The target was a thioesterase superfamily protein from Alphaproteobacteria, 4-hydroxybenzoyl-CoA thioesterase.

Target sequence: MPRHLHPIRVYYEDTDAGGIVYHSCYLNFAERARTEMVRDLGISQQSLLQEGTAFAVRRAVVDFLRPARLDDLLTVETELCSVGGASLDLAQTIRRNDDGTELVRIEVRLGYITLSGRPTRLPAAMRDLFGTWISERQ

Starting nanobody, numbered sequentially along the chain: QVQLQESGGGLVQAGGSLRLSCKASGITLSSYHTTWYRQAPGKERELVALIFRGGNTHTVDSVKGRFTISRDNVQNTVYLEMNNLKPEDTAVYYCNAFTNSGEDDYWGQGTQVTVSS

Here is the predicted structure of the unmutated complex.
């Protein structure tokens, strides 16, 4: 399975008074990584919105294993696990670059929705496009 | 009313080049995402390349660096430039135009590409 890599530098704004990353910030880092992953596929989120659709998080499960600290350089690794008719399942791991330590593990389900929030089906060509990411290359 | 017409297929030797055209009538391709698919005998249809409405493109790994998708808005035509062709590229190539909602989903009849070794 191909893995998308997205770099994050921890800034002062991401930390609490003790210099440790506040737990909700990891969700923001993960969202940025998913956004860049989708961009690399050529999918324009602006075009989706203009046509009345969007991706939205339906479920996230987060394991906070070890803290990140001010000025750490992190990598968010994103894997597409499955493509449904109206959903994507992703696994994301946040690692510290210095020593490769797994800091946070995230399981995410994205829903493809209308702007009213109702599920809508991914077009077949989009499902096929996402499928090229999870197709076995071995 | 809506019609997608592929052309430009044919027989070519390995290492050669072809340019496929998908000309549309009844719709304006700049308002659609356009896809090239191919289907070899006995195999499932597979995605080859896609150009989004906004102009971003994607090509699958098996043809990356060899095939290029593009769109000419004046001619209302999407192209697939195929270079360094290999026998495994032999297939019927289909053009597809669709929207994000999936409400519009148009297909051409296909054009044969045959690559001899």
């Amino acid at each position: 399975m191909p893995r998308h890599l997205h770099p994050i530098r921890v800034y002062y704004e991401d930390t609490d008074a003790g210099g440790i990353v506040y737990h909700s910030c990891y969700l923001n880092f993960a969202e940025r990584a998913r956004t860049e992953m989708v961009r690399d596929l050529g999918i324009s989120q602006q075009s989706l919105l203009q046509e009345g659709t969007a991706f939205a998080v339906r479920r996230a499960v987060v394991d906070f294993l070890r803290p990140a600290r001010l000025d750490d350089l992190l990598t968010v690794e994103t894997e597409l696990c499955s493509v449904g008719g109206a959903s994507l399942d992703l696994a994301q791991t946040i690692r510290r670059n210095d020593d490769g330590t797994e800091l946070v593990r995230i399981e995410v389900r994205l829903g493809y929705i209308t702007l009213s929030g109702r599920p809508t089906r991914l077009p077949a060509a989009m499902r096929d496009l996402f499928g090229t990411w999870i197709s076995e290359r071995q | 009313q809506v019609q997608l017409q592929e052309s430009g297929g044919g027989l070519v030797q390995a290492g050669g080049s072809l340019r496929l055209s998908c000309k549309a009538s009844g719709i304006t391709l700049s308002s659609y995402h356009t896809t090239w698919y191919r289907q070899a005998p006995g195999k499932e249809r597979e995605l080859v390349a896609l150009i989004f409405r906004g102009g971003n493109t994607h090509t699958v790994d098996s043809v990356k660096g060899r095939f290029t998708i593009s769109r000419d808005n004046v001619q209302n035509t999407v192209y697939l430039e195929m270079n360094n062709l290999k026998p495994e590229d032999t297939a019927v190539y289909y053009c597809n135009a669709f929207t994000n909602s999936g409400e519009d989903d148009y297909w051409g009849q296909g054009t044969q590409v045959t690559v001899s070794s």

Every structure and every effect on binding described here was predicted by computation, not measured.

The first variant, F98Y+G102V, was predicted to bind far worse than the starting nanobody, which served as the reference. In the binder's CDR3, F98 had rested against target P123 and A125, while G102 only grazed P123. The model could not place the variant reliably. A branched valine may have restricted a loop that needed glycine's flexibility, but this variant could not separate the two substitutions.

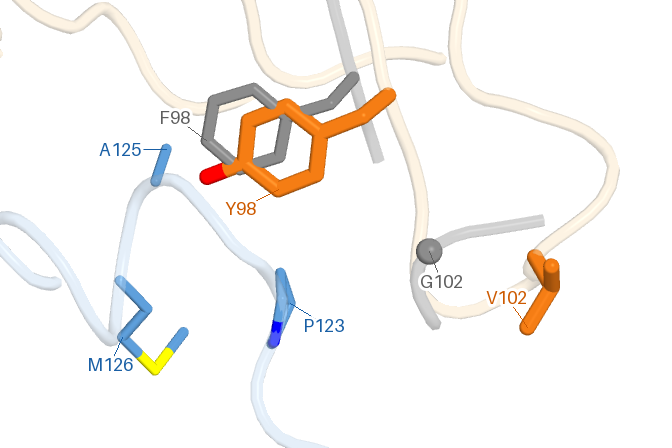
F98Y+G102V near target P123, A125 and M126, with old side chains in gray, new ones in orange and target residues in blue. These views use one predicted model apiece and draw its polar contacts as dashes; the text goes by what most predictions agree on, which may be fewer bonds.

F98Y+T99I scored above the reference and replaced it. The binder's Y98 lay against target P123 and A125 as phenylalanine had, and I99, like threonine, only brushed target E51 and P123. Elsewhere, H33 in the binder's CDR1 gained a hydrogen bond to E51. Neither substitution could be credited alone, but tyrosine was evidently acceptable at position 98, which cast suspicion on G102V in the previous variant.

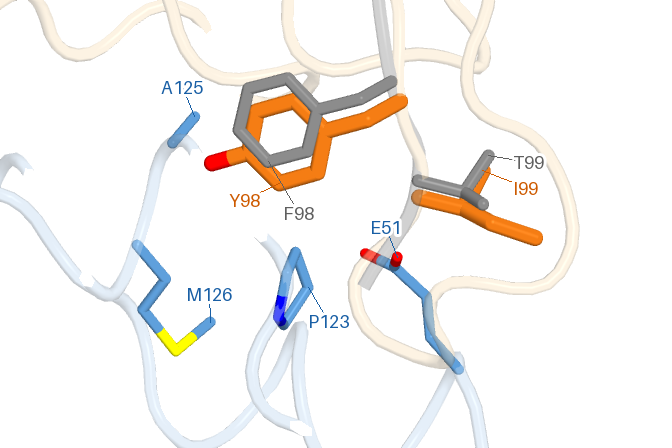
F98Y+T99I with target E51, P123, A125 and M126.

F52I made the nanobody much less likely to bind, by the model. F52, in the binder's CDR2, had covered the target's loop residues G42 and I43 and reached helical L129. With isoleucine there was no dependable pose. Both side chains are hydrophobic, so shape probably mattered: a flat ring can lie over the exposed backbone of a glycine in a way that a short, branched chain cannot.

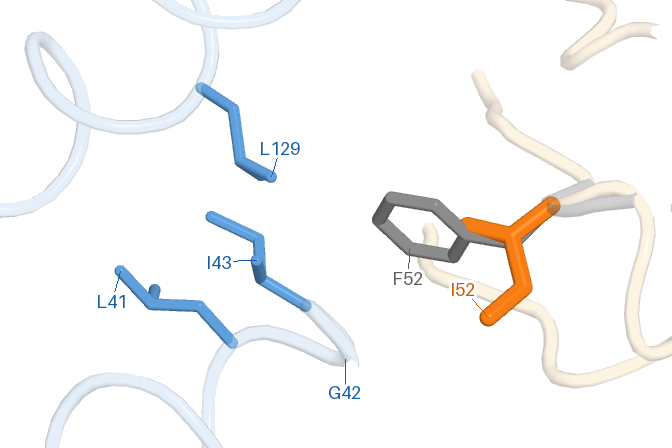
F52I laid onto the earlier design's pose, with target L41, G42, I43 and L129.

For F52W, the predicted effect was negative. The binder's tryptophan met the same target residues as phenylalanine, G42, I43 and L129, so the contacts did not explain the decline. The larger ring may have fitted less comfortably while reaching nothing new. F52 stayed.

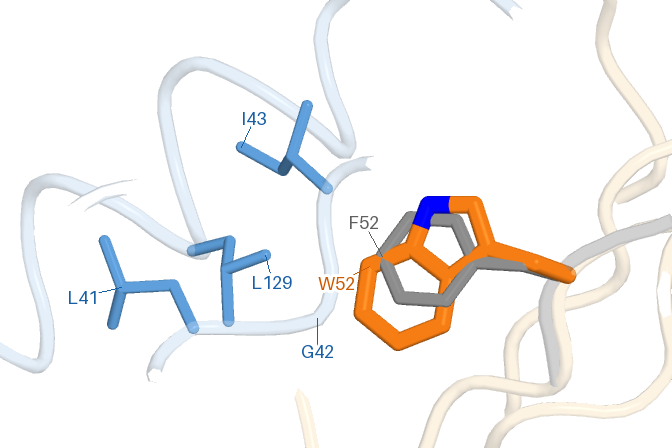
F52W with target L41, G42, I43 and L129.

N100D was predicted to bind worse than the reference. In the binder's CDR3, N100 had sat against target L48, E51 and M126. Its side chain hydrogen-bonded to E51, and its backbone to both E51 and Y112. Aspartate kept the Y112 bond but lost those to E51, along with the M126 contact, and binder H33 also let go of E51. New hydrogen bonds from binder D100 and R53 to target S47 did not compensate. The likely cause was a negative charge, unable to donate a hydrogen bond, placed beside the target's glutamate.

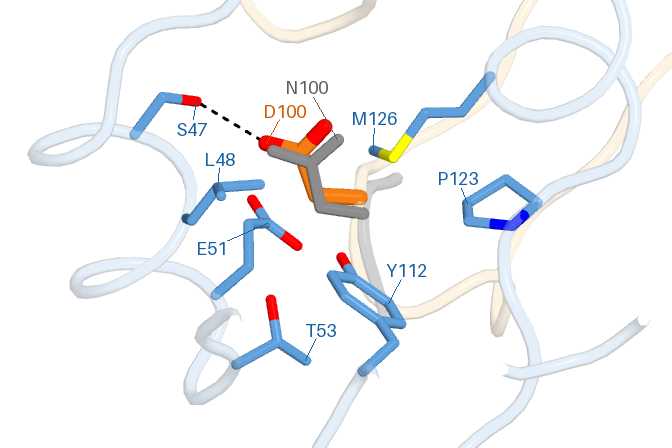
N100D with target S47, L48, E51, Y112 and M126.

S101V scored far below the reference. The binder's S101 had made only glancing contact with target E51, T53, Y112, T120 and R121, yet the valine variant could not be positioned with confidence. A small residue near so many neighbors may have had little spare room, or the loop may have needed a conformation that valine disfavors.

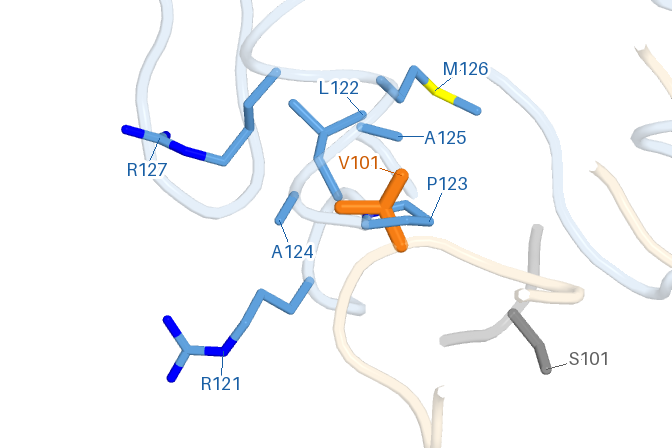
S101V laid onto the earlier design's pose, with the target stretch from R121 to R127.

The predicted effect of H58L was strongly negative. H58, in the binder's CDR2, had leaned on target L129, and the variant yielded no trustworthy complex. Pairing leucine with leucine might seem chemically reasonable, so the old contact offered little explanation. Histidine's flat shape or its polar nitrogens may have been needed here.

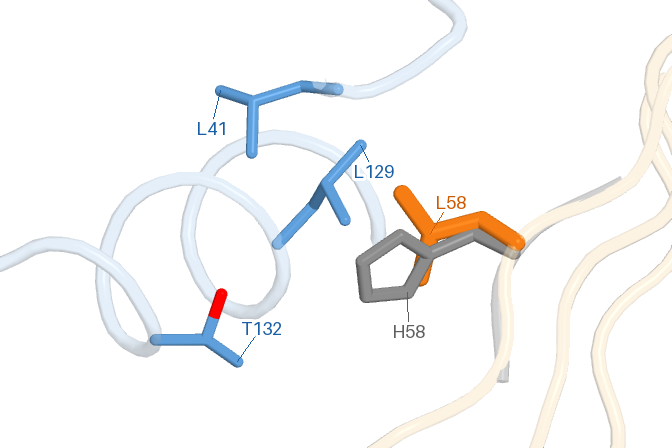
H58L laid onto the earlier design's pose, with target L41, L129 and T132.

With N100F the nanobody was more likely to bind, by the model, and this variant became the reference. Phenylalanine gave up asparagine's side-chain hydrogen bond to target E51 but retained the backbone bonds to E51 and Y112. It kept contact with target L48, E51 and M126 and extended to I43 and S47. Binder Y98 also reached M126, and binder L50 settled against target L129. Together with N100D, this suggested a largely hydrophobic site that rewarded a ring more than a polar group.

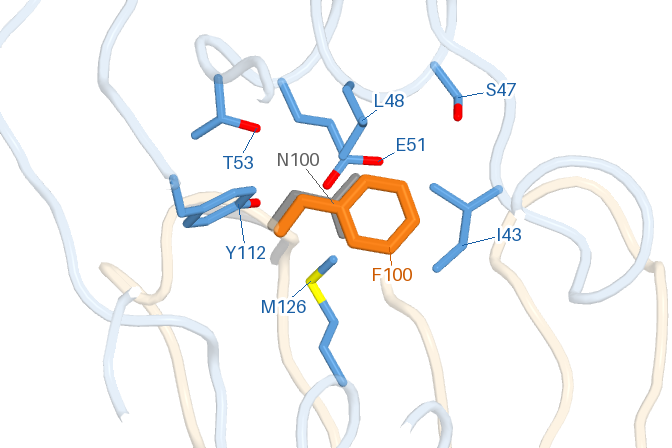
N100F with target I43, S47, L48, E51, Y112 and M126.

I99T scored about level with the reference, which kept I99. Either side chain at this binder position only skimmed target E51 and P123. Because the reversal made no clear difference, the earlier gain from F98Y+T99I probably owed more to the tyrosine, although the loop had since acquired F100.

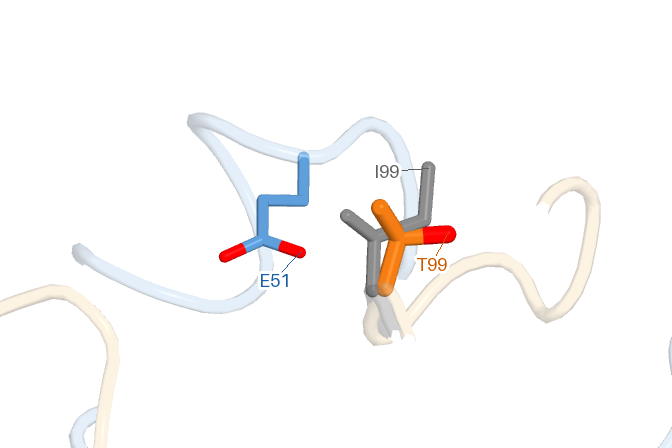
I99T beside target E51.

F52E was predicted to bind worse. In the current reference, binder F52 spanned target L41, G42 and I43. Glutamate stayed against G42 and formed hydrogen bonds to the target's S47 and the backbone of S44. Binder N56 and H58 picked up contacts with G42 and L41, respectively, while binder L50 lost its hold on target L129. The new polar bonds apparently did not repay the loss of a well-fitted ring.

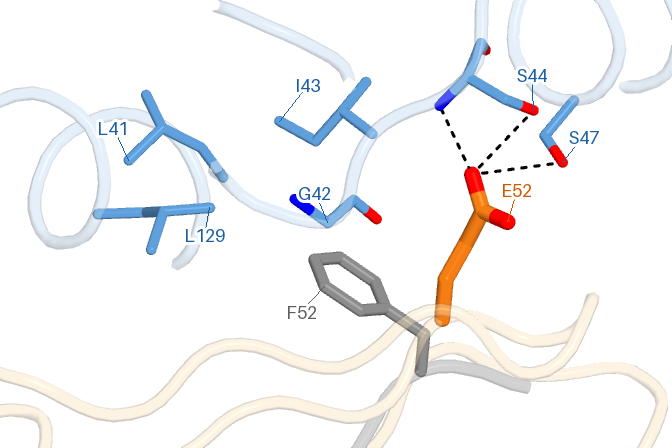
F52E with target L41, G42, I43, S44 and S47.

S101F left the nanobody far less likely to bind, by the model. Where the binder's serine had been only lightly engaged, phenylalanine pressed against target T53, T114 and T120, but binder Y98 lost contact with target M126. Accommodating the ring may have disturbed the rest of CDR3. Both valine and phenylalanine had now fared badly here, suggesting a need for something small or polar.

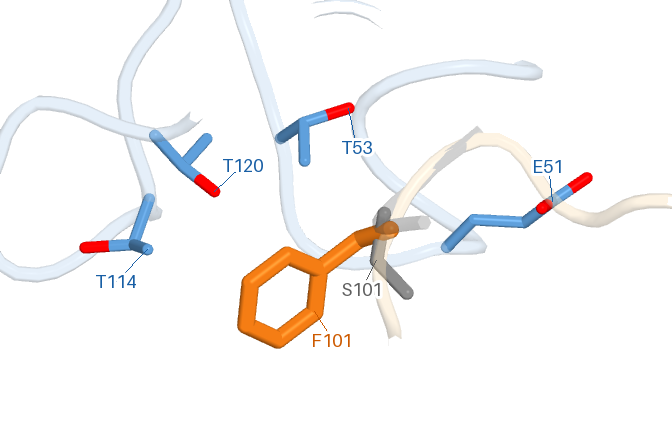
S101F with target E51, T53, T114 and T120.

Y98W had a positive predicted effect and was carried forward in the new reference. The binder's tryptophan met the same target residues as tyrosine: P123, and A125 and M126 in the helix that follows it. Binder H33 kept its hydrogen bond to target E51 but lay less closely against it, and binder L50 eased away from target L129. No new partner accounted for the gain, though the broader ring plausibly covered this nonpolar patch more fully.

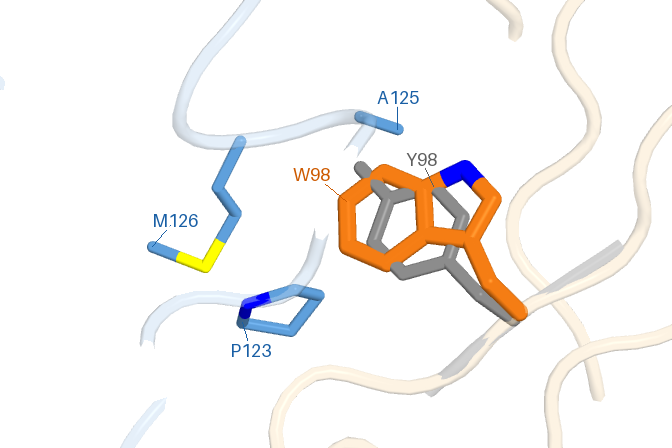
Y98W with target P123, A125 and M126.

H33P+I99T scored far below the reference. The binder shifted on the target, and neither new residue held a consistent contact, so the bond from binder H33 to target E51 was gone. Binder Y37, W98 and F100 also lost close contact with target D128, M126 and S47, respectively. I99T alone had been neutral in an earlier reference, making proline the likelier cause. It cannot donate a hydrogen bond and may have distorted the backbone at the end of CDR1.

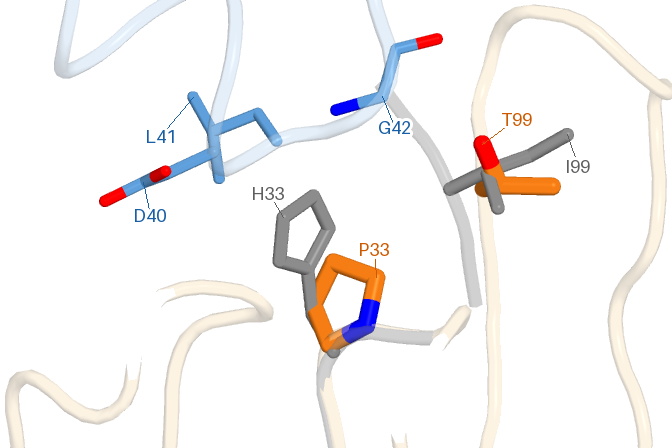
H33P+I99T, with the old binder laid onto the new pose, near target D40, L41 and G42.

L50D was predicted to bind much worse. L50, in the binder's CDR2, had only a slight contact with target L129, but with aspartate the model found no convincing arrangement. A charge beside the target's leucine would probably be shielded from water without a partner, a cost that can far exceed the value of the contact it replaces.

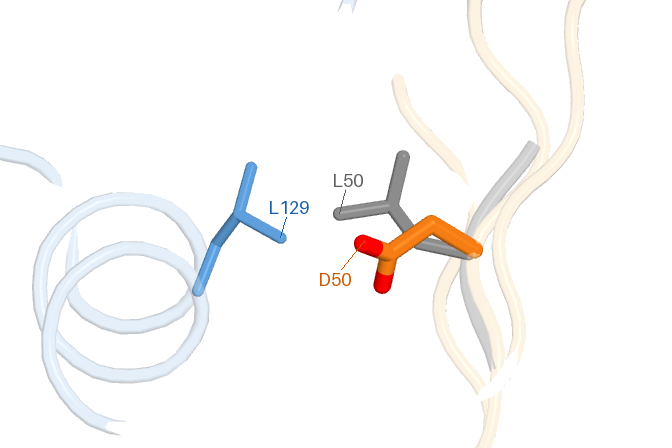
L50D laid onto the earlier design's pose, with target L129.

For I99K, the predicted effect was essentially neutral, and the reference was unchanged. The binder's lysine remained at the fringe of target E51 and P123, as isoleucine had, and formed no salt bridge with the glutamate. Polar, hydrophobic and positively charged side chains all appeared acceptable at this position.

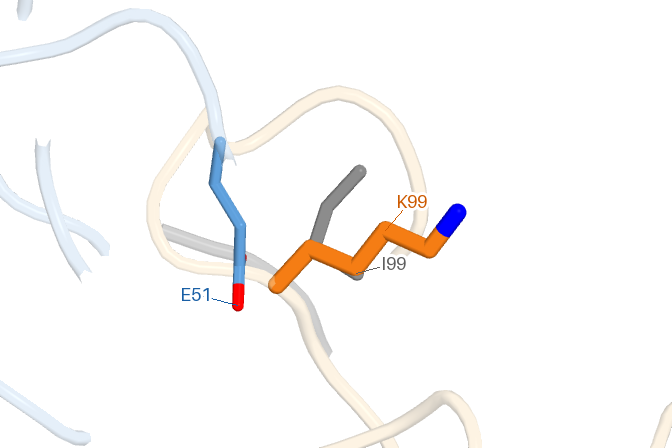
I99K beside target E51.

L50P+R53K was about as likely to bind as the reference, by the model, and was not kept. Binder P50 sat more closely against target L129 than leucine had, while K53 lost the salt bridge that binder R53 had made with target E51. Binder N56 gained contact with target G42, including a hydrogen bond to its backbone, and binder H58 bonded to the backbone of target D40. These gains may have offset the lost bridge, but the two substitutions could not be weighed separately.

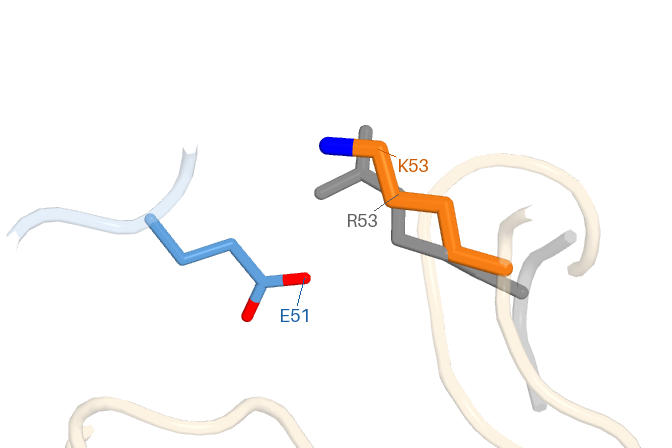
The R53K substitution of L50P+R53K beside target E51.

F52Q+N96Y scored below the reference. Binder Q52 hydrogen-bonded to the backbone of target G42 and still touched I43, but lost phenylalanine's contact with L41. In the binder's CDR3, Y96 rested on target A125, which asparagine had scarcely reached. The decline matched the other replacements of F52, although N96Y could also have contributed.

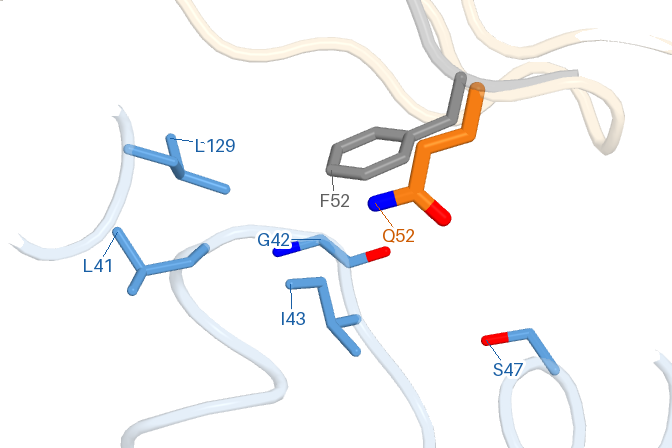
The F52Q substitution of F52Q+N96Y with target L41, G42, I43, S47 and L129.

L50F+R53S had a negative predicted effect. Binder F50 made fuller contact with target L129 and added A125, while the binder's framework residue L47 traded L129 for target T132. Serine at binder position 53 could not reproduce arginine's salt bridge to target E51. The lost bridge, crowding by the new ring, or both may have been responsible.

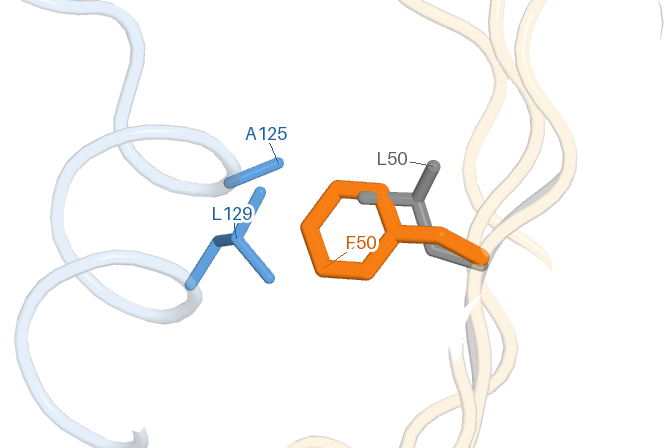
The L50F substitution of L50F+R53S with target A125 and L129.

The best design overall was the reference established by Y98W. It differed from the starting nanobody by F98W+T99I+N100F, all in CDR3, and was predicted to bind far better, with a confidently modelled interface.

Final sequence: QVQLQESGGGLVQAGGSLRLSCKASGITLSSYHTTWYRQAPGKERELVALIFRGGNTHTVDSVKGRFTISRDNVQNTVYLEMNNLKPEDTAVYYCNAWIFSGEDDYWGQGTQVTVSS

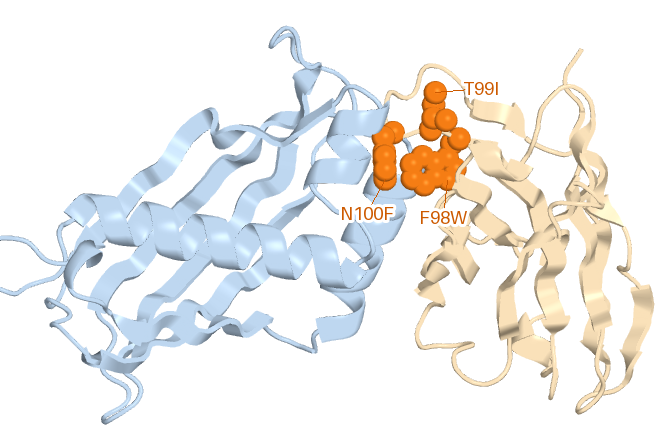
The whole final complex, with the target in pale blue, the binder in pale orange and the side chains that differ from the start as orange spheres.

For this target, the predictions favored aromatic side chains at three binder positions. Position 98 did best with tryptophan over target P123, A125 and M126. Position 100 did best with phenylalanine among target I43, S47, L48, E51 and M126, with its backbone bonded to E51 and Y112. Position 52 favored phenylalanine specifically, across target L41, G42 and I43, over the larger, branched and polar alternatives tried.

Around these rings, the favored design met target E51 with a hydrogen bond from binder H33 and a salt bridge from binder R53, although one variant matched it without that bridge. Along the target helix from D128 to E136, binder H58 lay against L129, and L50 sat at its edge. The binder's framework supplied Y37 hydrogen-bonded to D128, L47 against D128 and L129, V60 against T132, and D61 bonded through its backbone to E136 despite their like charges. None of these framework residues was varied.

The predictions argued against aspartate at binder positions 50 and 100, leucine at 58 and larger hydrophobic residues at 101, and less directly against proline at 33 and valine at 102. Position 99 was permissive. Overall, they favored well-fitted rings on the target's nonpolar patches, with the small CDR3 residues S101 and G102 left in place.